The binder surface considered here covers a mostly helical patch near the C-terminus of tubulin-specific chaperone A from Acytosteliales. This part of the target is rich in aspartate and glutamate, interspersed with polar, aliphatic and aromatic side chains. All structures and effects on binding were computed from models of the complex, and none was measured.

Target sequence: MVLVSKSSTLASDLNRNLKVKIDSLKRLEKDYKYYQKELEEQKNTVQQFKNDSTKDEYDVKKQVEILDENKTMIIDTVKRLTDSVNILTDFLDDNQDKTESLEQYNEALELVERLYSEYLDGN

Starting nanobody (VHH) sequence: EVQLQASGGGFVQPGGSLRLSCAASGSTSNSYAIGWFRQAPGKEREFVSAIFLRGSDSSYYADSVKGRFTISRDNSKNTVYLQMNSLRAEDTATYYCAPGRGVRKEKSYSYWGQGTQVTVSS

Folding the sequences together gives this model.
């Protein structure tokens, strides 16, 4: 019989869950930075089209529509990032006793601190 | 471990300001944050604000105090401050500070000292 205690299995599950939440947040931040870069590039494209005598009003309008779509993606990504930071925050607090000695616990706290500082407190 | 003592409470009119201090004696090396909590009579202790002790000194605020309260740390004095502006009657409570190994929930904080009374009344 395999002597796997319930608490040992729980700690393994919590450790896996913590890793998943950390990795998900890192992916969301990477996506956000990518969309920010796309937004700035699209702003420049809109300005270039406005100054280009070979581009008509329809050409400019199409680029403005793409810019508006980029803005929507950023809003959605910030919301997802905020929700995921709050989920990780609650997970850390709820499972502190069973995860606090883990190296990933410290990594998760530092990630939460940085994301709040850089994206979520606004200033 | 360490027990933190809050001080600087008092009586103030609505719209007024107070600055609370949280002085640490001993080591906070096992803590990730210093948190402020408050408790009004007959209510549970609730989170007010926290400051991380690692890295950037980033801070959290409860929605009810965001924009009115500012938490800060003096690294040279191992002291955390809570600047409370635009005070309201509902801010009346005993205020506590404590070290924590989590983020914002009361259960993540321990070694509670005595609190300091803040009373906001005309």
């Amino acid at each position: 019989m395999v002597l796997v205690s319930k608490s040992s299995t729980l700690a393994s599950d919590l450790n896996r869950n913590l890793k998943v939440k950390i990795d998900s947040l890192k992916r969301l931040e990477k996506d956000y930075k990518y969309y920010q870069k796309e937004l700035e590039e699209q702003k420049n494209t809109v300005q270039q089209f406005k100054n280009d005598s070979t581009k008509d009003e329809y050409d400019v309008k199409k680029q403005v529509e793409i810019l508006d779509e980029n803005k929507t993606m950023i809003i959605d990504t910030v919301k997802r990032l905020t929700d995921s930071v709050n989920i990780l925050t609650d997970f850390l607090d709820d499972n502190q006793d069973k995860t606090e000695s883990l190296e990933q616990y410290n990594e998760a706290l530092e990630l939460v601190e940085r994301l709040y500082s850089e994206y979520l407190d606004g200033n | 471990e360490v027990q933190l003592q809050a001080s600087g409470g008092g009586f103030v009119q609505p719209g007024g300001s107070l600055r609370l201090s949280c002085a640490a004696s001993g080591s906070t090396s096992n803590s990730y944050a210093i948190g402020w909590f408050r408790q009004a009579p007959g209510k549970e202790r609730e989170f007010v604000s926290a400051i991380f002790l690692r890295g950037s000194d980033s801070s959290y605020y409860a929605d009810s105090v965001k924009g009115r309260f500012t938490i800060s740390r003096d690294n040279s004095k191992n002291t955390v401050y809570l600047q409370m502006n635009s005070l309201r009657a509902e801010d009346t409570a005993t205020y506590y500070c404590a070290p924590g190994r989590g983020v914002r929930k009361e259960k993540s904080y321990s070694y509670w000292g005595q609190g300091t009374q803040v009373t906001v009344s005309s």

Residues are numbered sequentially along each chain, not by an antibody scheme. Each design was made from, and compared with, the best design so far, called the template. The first template was the starting nanobody, which could not be placed reliably on the target.

## Design 1: S56I+R101G

Binder Ser56 in CDR2 became isoleucine and Arg101 in CDR3 became glycine; neither had assignable contacts. The pair was predicted to be deleterious, and the binding mode remained uncertain. Losing a positive charge may be unfavorable against an acidic surface, but the mutations were not separated.

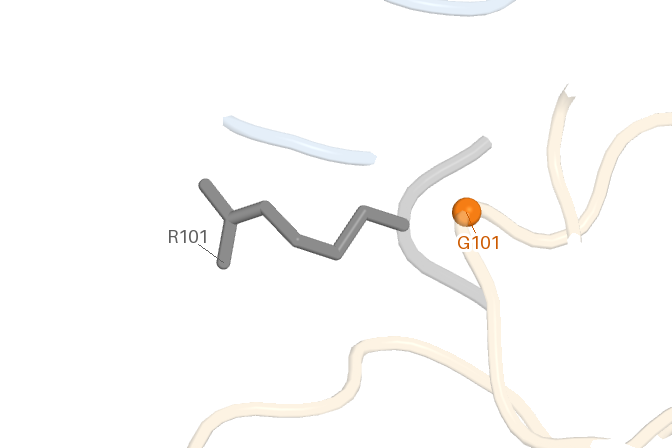
R101G is shown with the template overlaid on the new pose and no target residue near enough to draw (in close-ups, old side chains are gray, new ones orange and target residues blue). Only one of the repeated predictions is pictured each time, with dashes for its possible hydrogen bonds; the text follows the consensus of the predictions, so the two can differ.

## Design 2: Y32E+S58Y

Glutamate replaced binder Tyr32 in CDR1, and tyrosine replaced Ser58 in CDR2, both without known partners. Predicted affinity fell. No dependable model of the complex emerged to show which mutation was responsible.

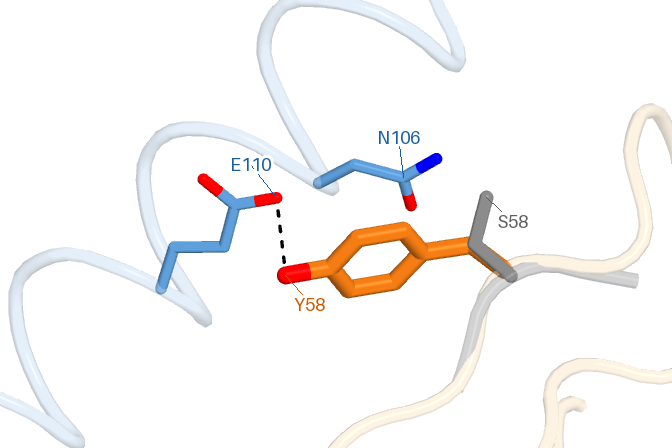
S58Y is shown near target Asn106 and Glu110, with the template overlaid on the new pose.

## Design 3: S56E

Binder Ser56, whose contacts were undefined, was changed to glutamate. This mutation was predicted to be deleterious. The placement stayed unreliable, so repulsion from the target's carboxylates is only a possible explanation.

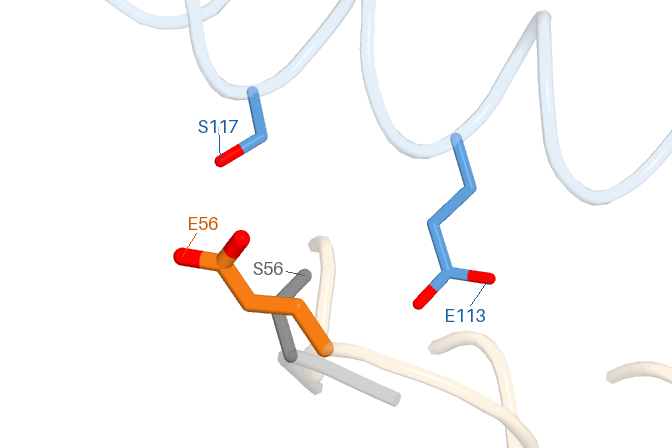
S56E is shown with target Glu113 and Ser117.

## Design 4: V103F+K107S

In the binder's CDR3, Val103 became phenylalanine and Lys107 became serine; neither had an established partner. The design had lower predicted affinity than the template. It exchanged a positive charge for added aromatic surface, but yielded no trustworthy contacts to explain the result.

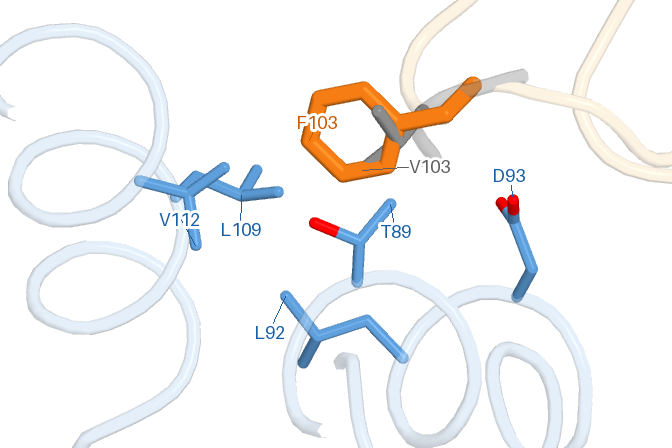
V103F is shown with target Thr89, Leu92, Asp93, Leu109 and Val112.

## Design 5: S59E+R104G

Binder Ser59 in CDR2 became glutamate and Arg104 in CDR3 became glycine, again without prior contacts to consult. Predicted affinity fell, and the orientation remained unresolved. Both mutations made the binder more negative, which may suit an acidic target poorly.

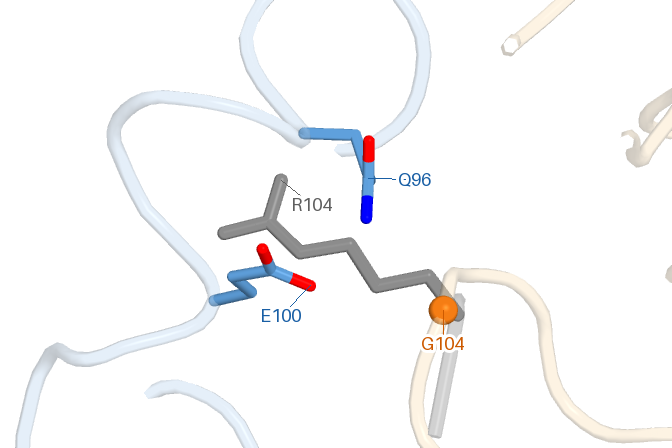
R104G is shown near target Gln96 and Glu100, with the template overlaid on the new pose.

## Design 6: R54L+V103W

Leucine replaced binder Arg54 in CDR2 and tryptophan replaced Val103, neither of which had defined contacts. The combination was predicted to be deleterious, leaving the starting nanobody as the template. The added hydrophobic surface produced no reliable binding mode, and the cause was unclear.

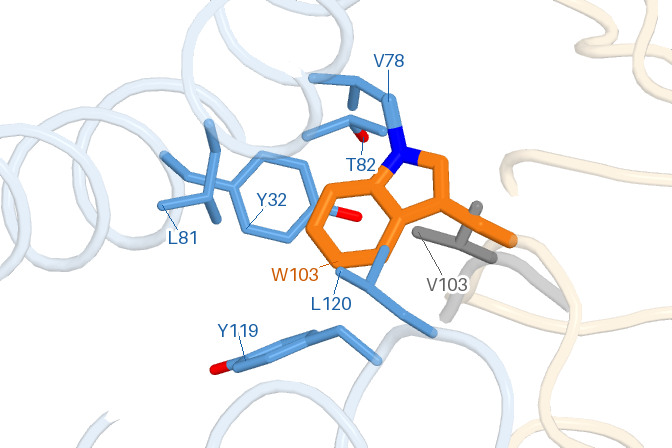
V103W is shown near target Tyr32, Val78, Leu81, Thr82, Tyr119 and Leu120, with the template overlaid on the new pose.

## Design 7: S108T

Binder Ser108 in CDR3, with no assignable partner, became threonine. Predicted affinity rose, and this design became the template.

The binder now adopted a defined position, with Thr108 resting against target Asp93 and Gln96. Threonine keeps the hydroxyl of serine and adds a methyl group on a branched β-carbon. It may therefore have supplied a little packing surface while restricting the loop, without becoming too nonpolar for these neighbors.

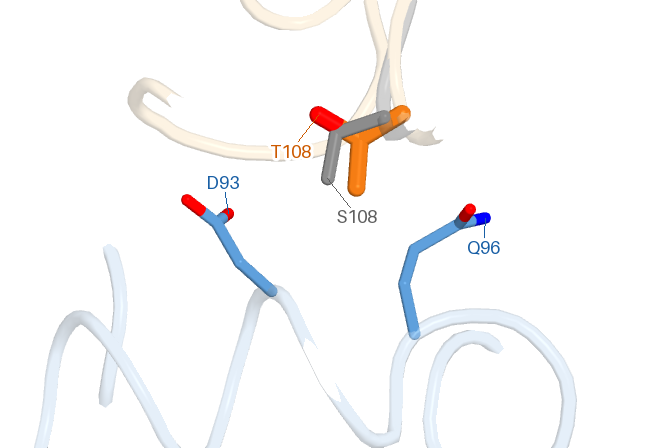
S108T is shown with target Asp93 and Gln96.

## Design 8: S58A+V103F

Binder Ser58, which lay against target Glu113 and Ser117, became alanine. Binder Val103, which contacted target Thr89 and Asp93 and made a backbone hydrogen bond to Asp93, became phenylalanine. The pair was predicted to be beneficial and joined S108T in the template.

Ala58 retained only the contact with target Ser117. Phe103 kept the valine's interactions and also reached target Leu92, Leu109 and Val112. Elsewhere, binder Lys105 came against target Asp90. The binder lost the Tyr32 hydrogen bond to target Asn106, the Arg101 backbone hydrogen bond to target Tyr105, and the packing of Arg104 against target Thr89.

Covering a hydrophobic patch with the phenyl ring plausibly outweighed those losses, although neither mutation was tested alone. V103F had also been part of the unfavorable design 4, so any benefit there may have been masked by K107S or may require Thr108 or Ala58.

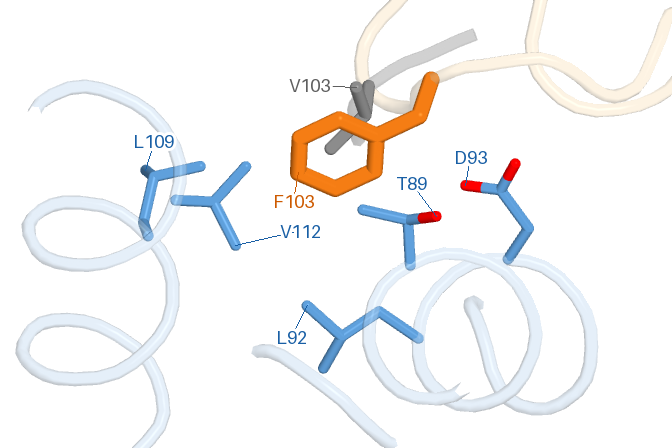
V103F is shown among target Thr89, Leu92, Asp93, Leu109 and Val112.

## Design 9: G102D

Binder Gly102 in CDR3, which only grazed target Asp93 and Gln96, became aspartate. Predicted affinity fell sharply, and the binder could no longer be placed reliably. A carboxylate beside target Asp93 could be repelled, but adding any side chain might also crowd the site or disturb a backbone shape that favors glycine.

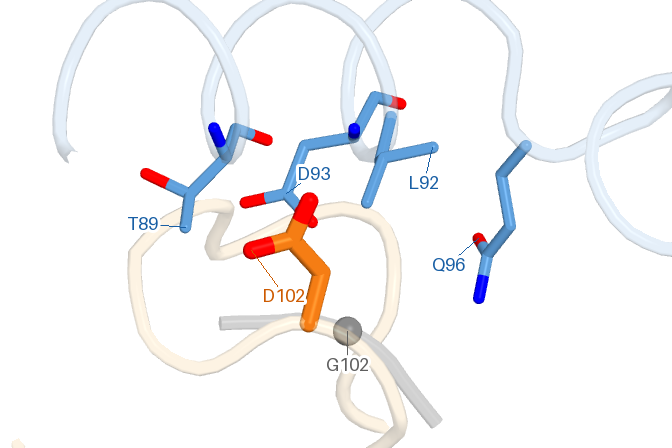
G102D is overlaid on the template's pose, with target Thr89, Leu92, Asp93 and Gln96.

## Design 10: R104N

Asparagine replaced binder Arg104, which had contacted target Asn86, formed a salt bridge with Asp90 and made a backbone hydrogen bond to Asp93. The mutation was predicted to be strongly deleterious, and the binding mode became uncertain. A short, neutral amide probably could not substitute for the charge pair with target Asp90.

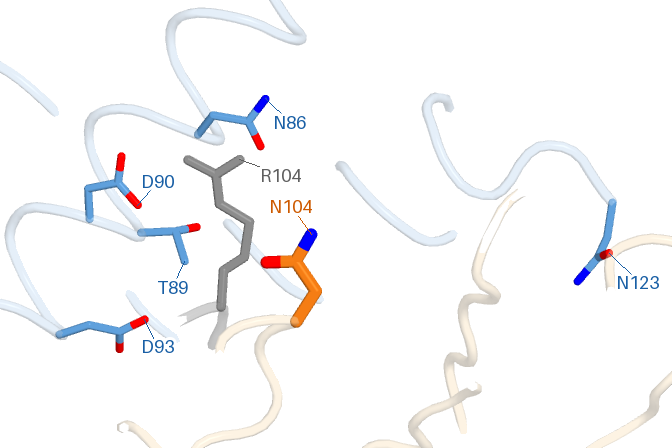
R104N is shown with target Asn86, Thr89, Asp90, Asp93 and Asn123.

## Design 11: F52L+G102S

Binder Phe52 in CDR2, which leaned on target Glu113, became leucine, while Gly102, marginally in contact with target Asp93 and Gln96, became serine. A large fall in predicted affinity followed, with no dependable interface. Loss of the ring, loss of the glycine or both could have contributed.

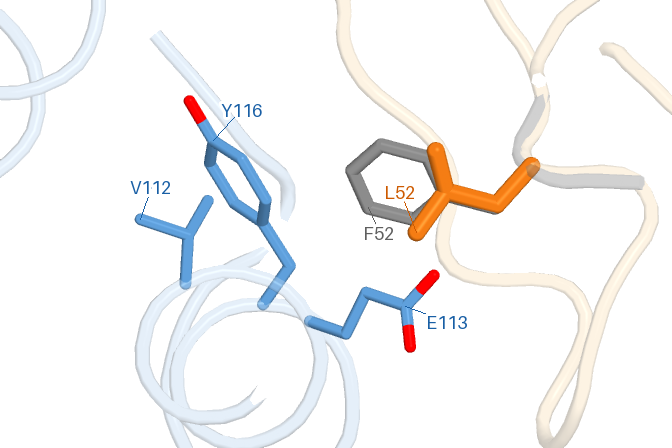
F52L is overlaid on the template's pose, with target Val112, Glu113 and Tyr116.

## Design 12: R104F

Binder Arg104, the salt-bridge partner of target Asp90, became phenylalanine. Predicted affinity fell steeply, and no new contacts could be assigned. Aromatic bulk failed to replace arginine just as the amide had, suggesting that charge and reach mattered at this polar site.

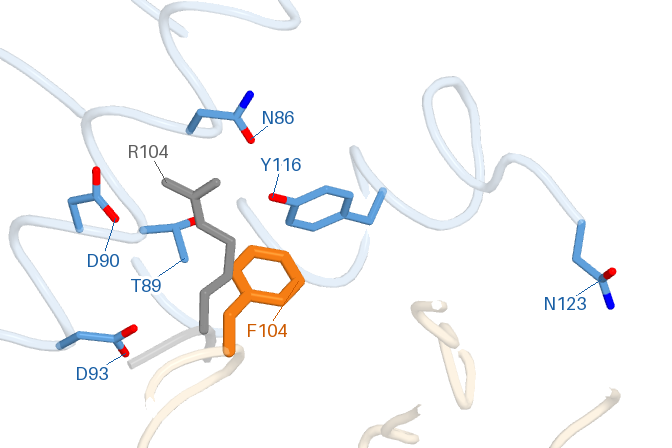
R104F is shown with target Asn86, Thr89, Asp90, Asp93, Tyr116 and Asn123.

## Design 13: G102S

Binder Gly102, at the edge of target Asp93 and Gln96, was changed to serine alone. This was predicted to be highly deleterious, and the defined pose was lost. G102S was thus sufficient to account for design 11, leaving the effect of F52L unknown. Since serine is small and neutral, limited space or backbone geometry fits both this result and G102D better than repulsion alone.

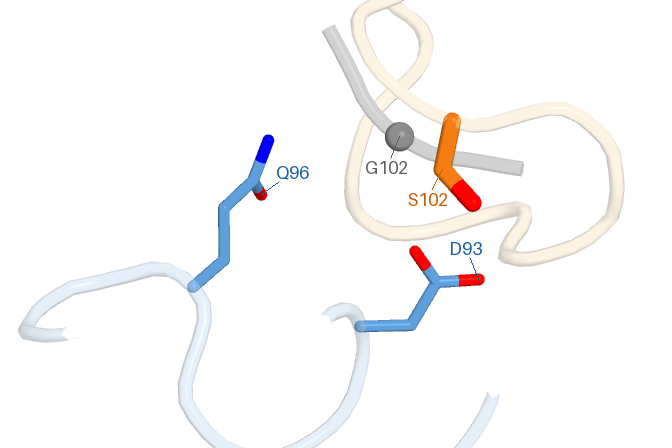
G102S is overlaid on the template's pose, with target Asp93 and Gln96.

## Design 14: Y32D

Aspartate replaced binder Tyr32, which made no persistent target contact in the template. Predicted affinity fell far below that of the template, and the placement became unreliable. Direct contacts did not explain this. The ring may have supported neighboring loops, or the new charge may have been repelled by the acidic surface.

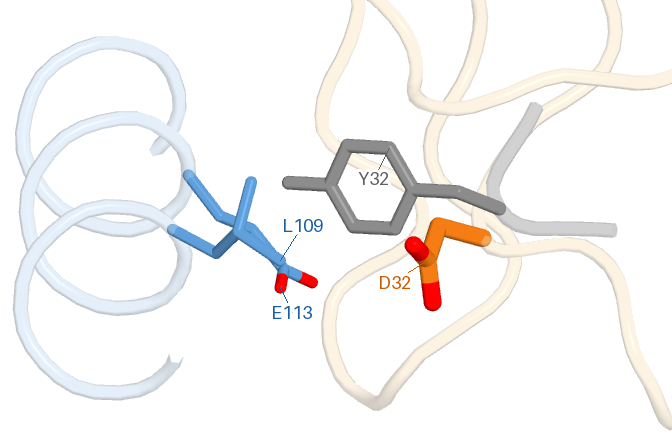
Y32D is shown with target Leu109 and Glu113.

## Design 15: R104P

Binder Arg104, which engaged target Asn86, Asp90 and Asp93, became proline. The prediction was strongly deleterious, with no settled binding mode. As with asparagine and phenylalanine, removal of the salt bridge was a likely cause. Proline also lacks a backbone NH and could have distorted the loop.

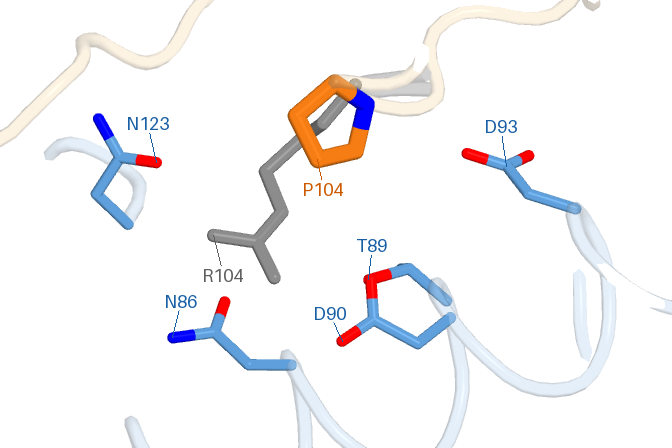
R104P is overlaid on the template's pose, with target Asn86, Thr89, Asp90, Asp93 and Asn123.

## Design 16: G102N+T108I

Binder Gly102 became asparagine and Thr108 became isoleucine. Both had faced target Asp93 and Gln96, the glycine touching them only lightly. Predicted affinity fell sharply, and the interface was no longer defined. The earlier Gly102 variants suggest that losing glycine was enough, so the cost of removing the Thr108 hydroxyl remained unknown.

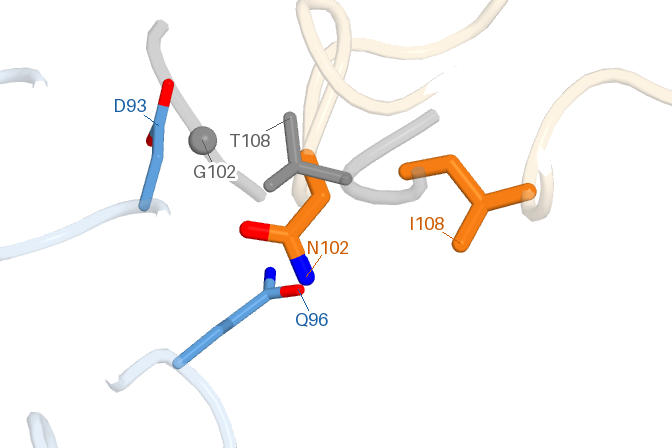
G102N+T108I is overlaid on the template's pose, with target Asp93 and Gln96.

## Design 17: R54F

Binder Arg54, which made only glancing contact with target Leu109 and Glu113, became phenylalanine. Predicted affinity rose by a large margin, and the mutation was retained.

Phe54 packed against both residues. Binder Asp57 and Ala58 gained backbone hydrogen bonds to target Glu113, and binder Tyr61 met target Gly122, while binder Lys105 lost its packing with target Asp90. The ring probably covered the leucine and the aliphatic part of the glutamate better than flexible arginine, helping to seat CDR2. Leucine at this position in design 6 was not an equivalent test, because it accompanied V103W in the starting nanobody.

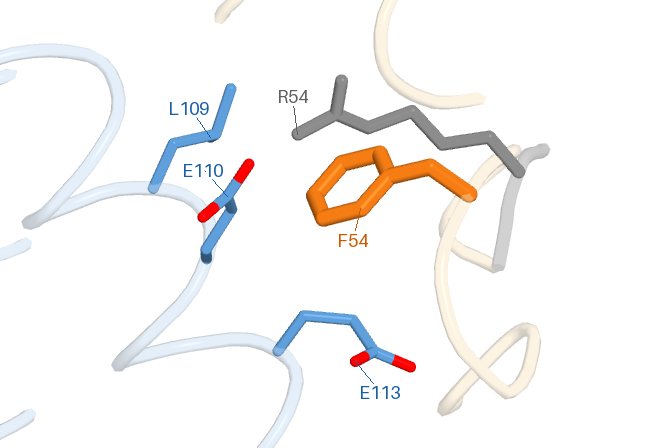
R54F is shown with target Leu109, Glu110 and Glu113.

## The resulting interface

Design 17, carrying R54F+S58A+V103F+S108T, was the best overall. Its predicted binding was far better than that of the starting nanobody, although confidence in the modelled interface was moderate.

Final sequence: EVQLQASGGGFVQPGGSLRLSCAASGSTSNSYAIGWFRQAPGKEREFVSAIFLFGSDASYYADSVKGRFTISRDNSKNTVYLQMNSLRAEDTATYYCAPGRGFRKEKTYSYWGQGTQVTVSS

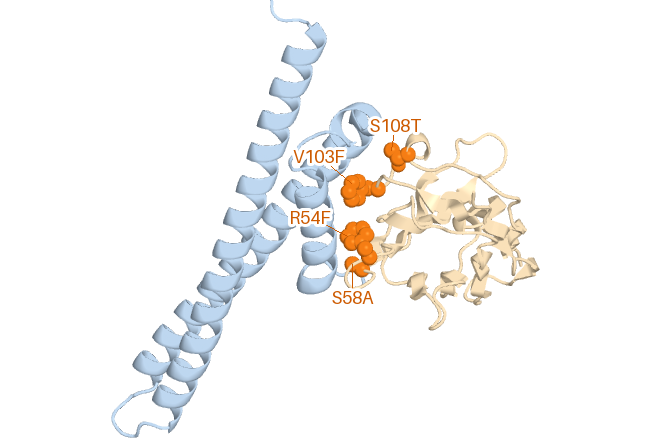
The whole complex is shown with the target in pale blue, the binder in pale orange and the side chains that differ from the start as orange spheres.

The predictions favored aromatic side chains over the target's hydrophobic patch. Binder Phe103 covered target Leu92, Leu109 and Val112, and binder Phe54 covered target Leu109 and Glu113. Around them, binder Tyr32 met target Tyr105 and Leu109, while binder Phe52 and Tyr60 met target Tyr116.

The acidic border favored long, basic side chains and backbone hydrogen bonds. Binder Arg101, Arg104 and Lys105 formed salt bridges with target Glu100, Asp90 and Asp94, respectively. Target Asp93 bonded to the backbone of binder residues 103–105, and target Glu113 to that of residues 56–58, where the small Ala58 was accommodated. In the binder framework, Tyr61, Lys66, Gly67 and Phe69 engaged the target's terminal Gly122 and Asn123.

Overall, the predictions favored a binder with phenylalanine at 54 and probably 103, glycine at 102, arginine at 104 and threonine at 108. They argued against adding a side chain at 102, removing the charge at 104, or introducing acidic residues into the binding loops, particularly in place of Tyr32.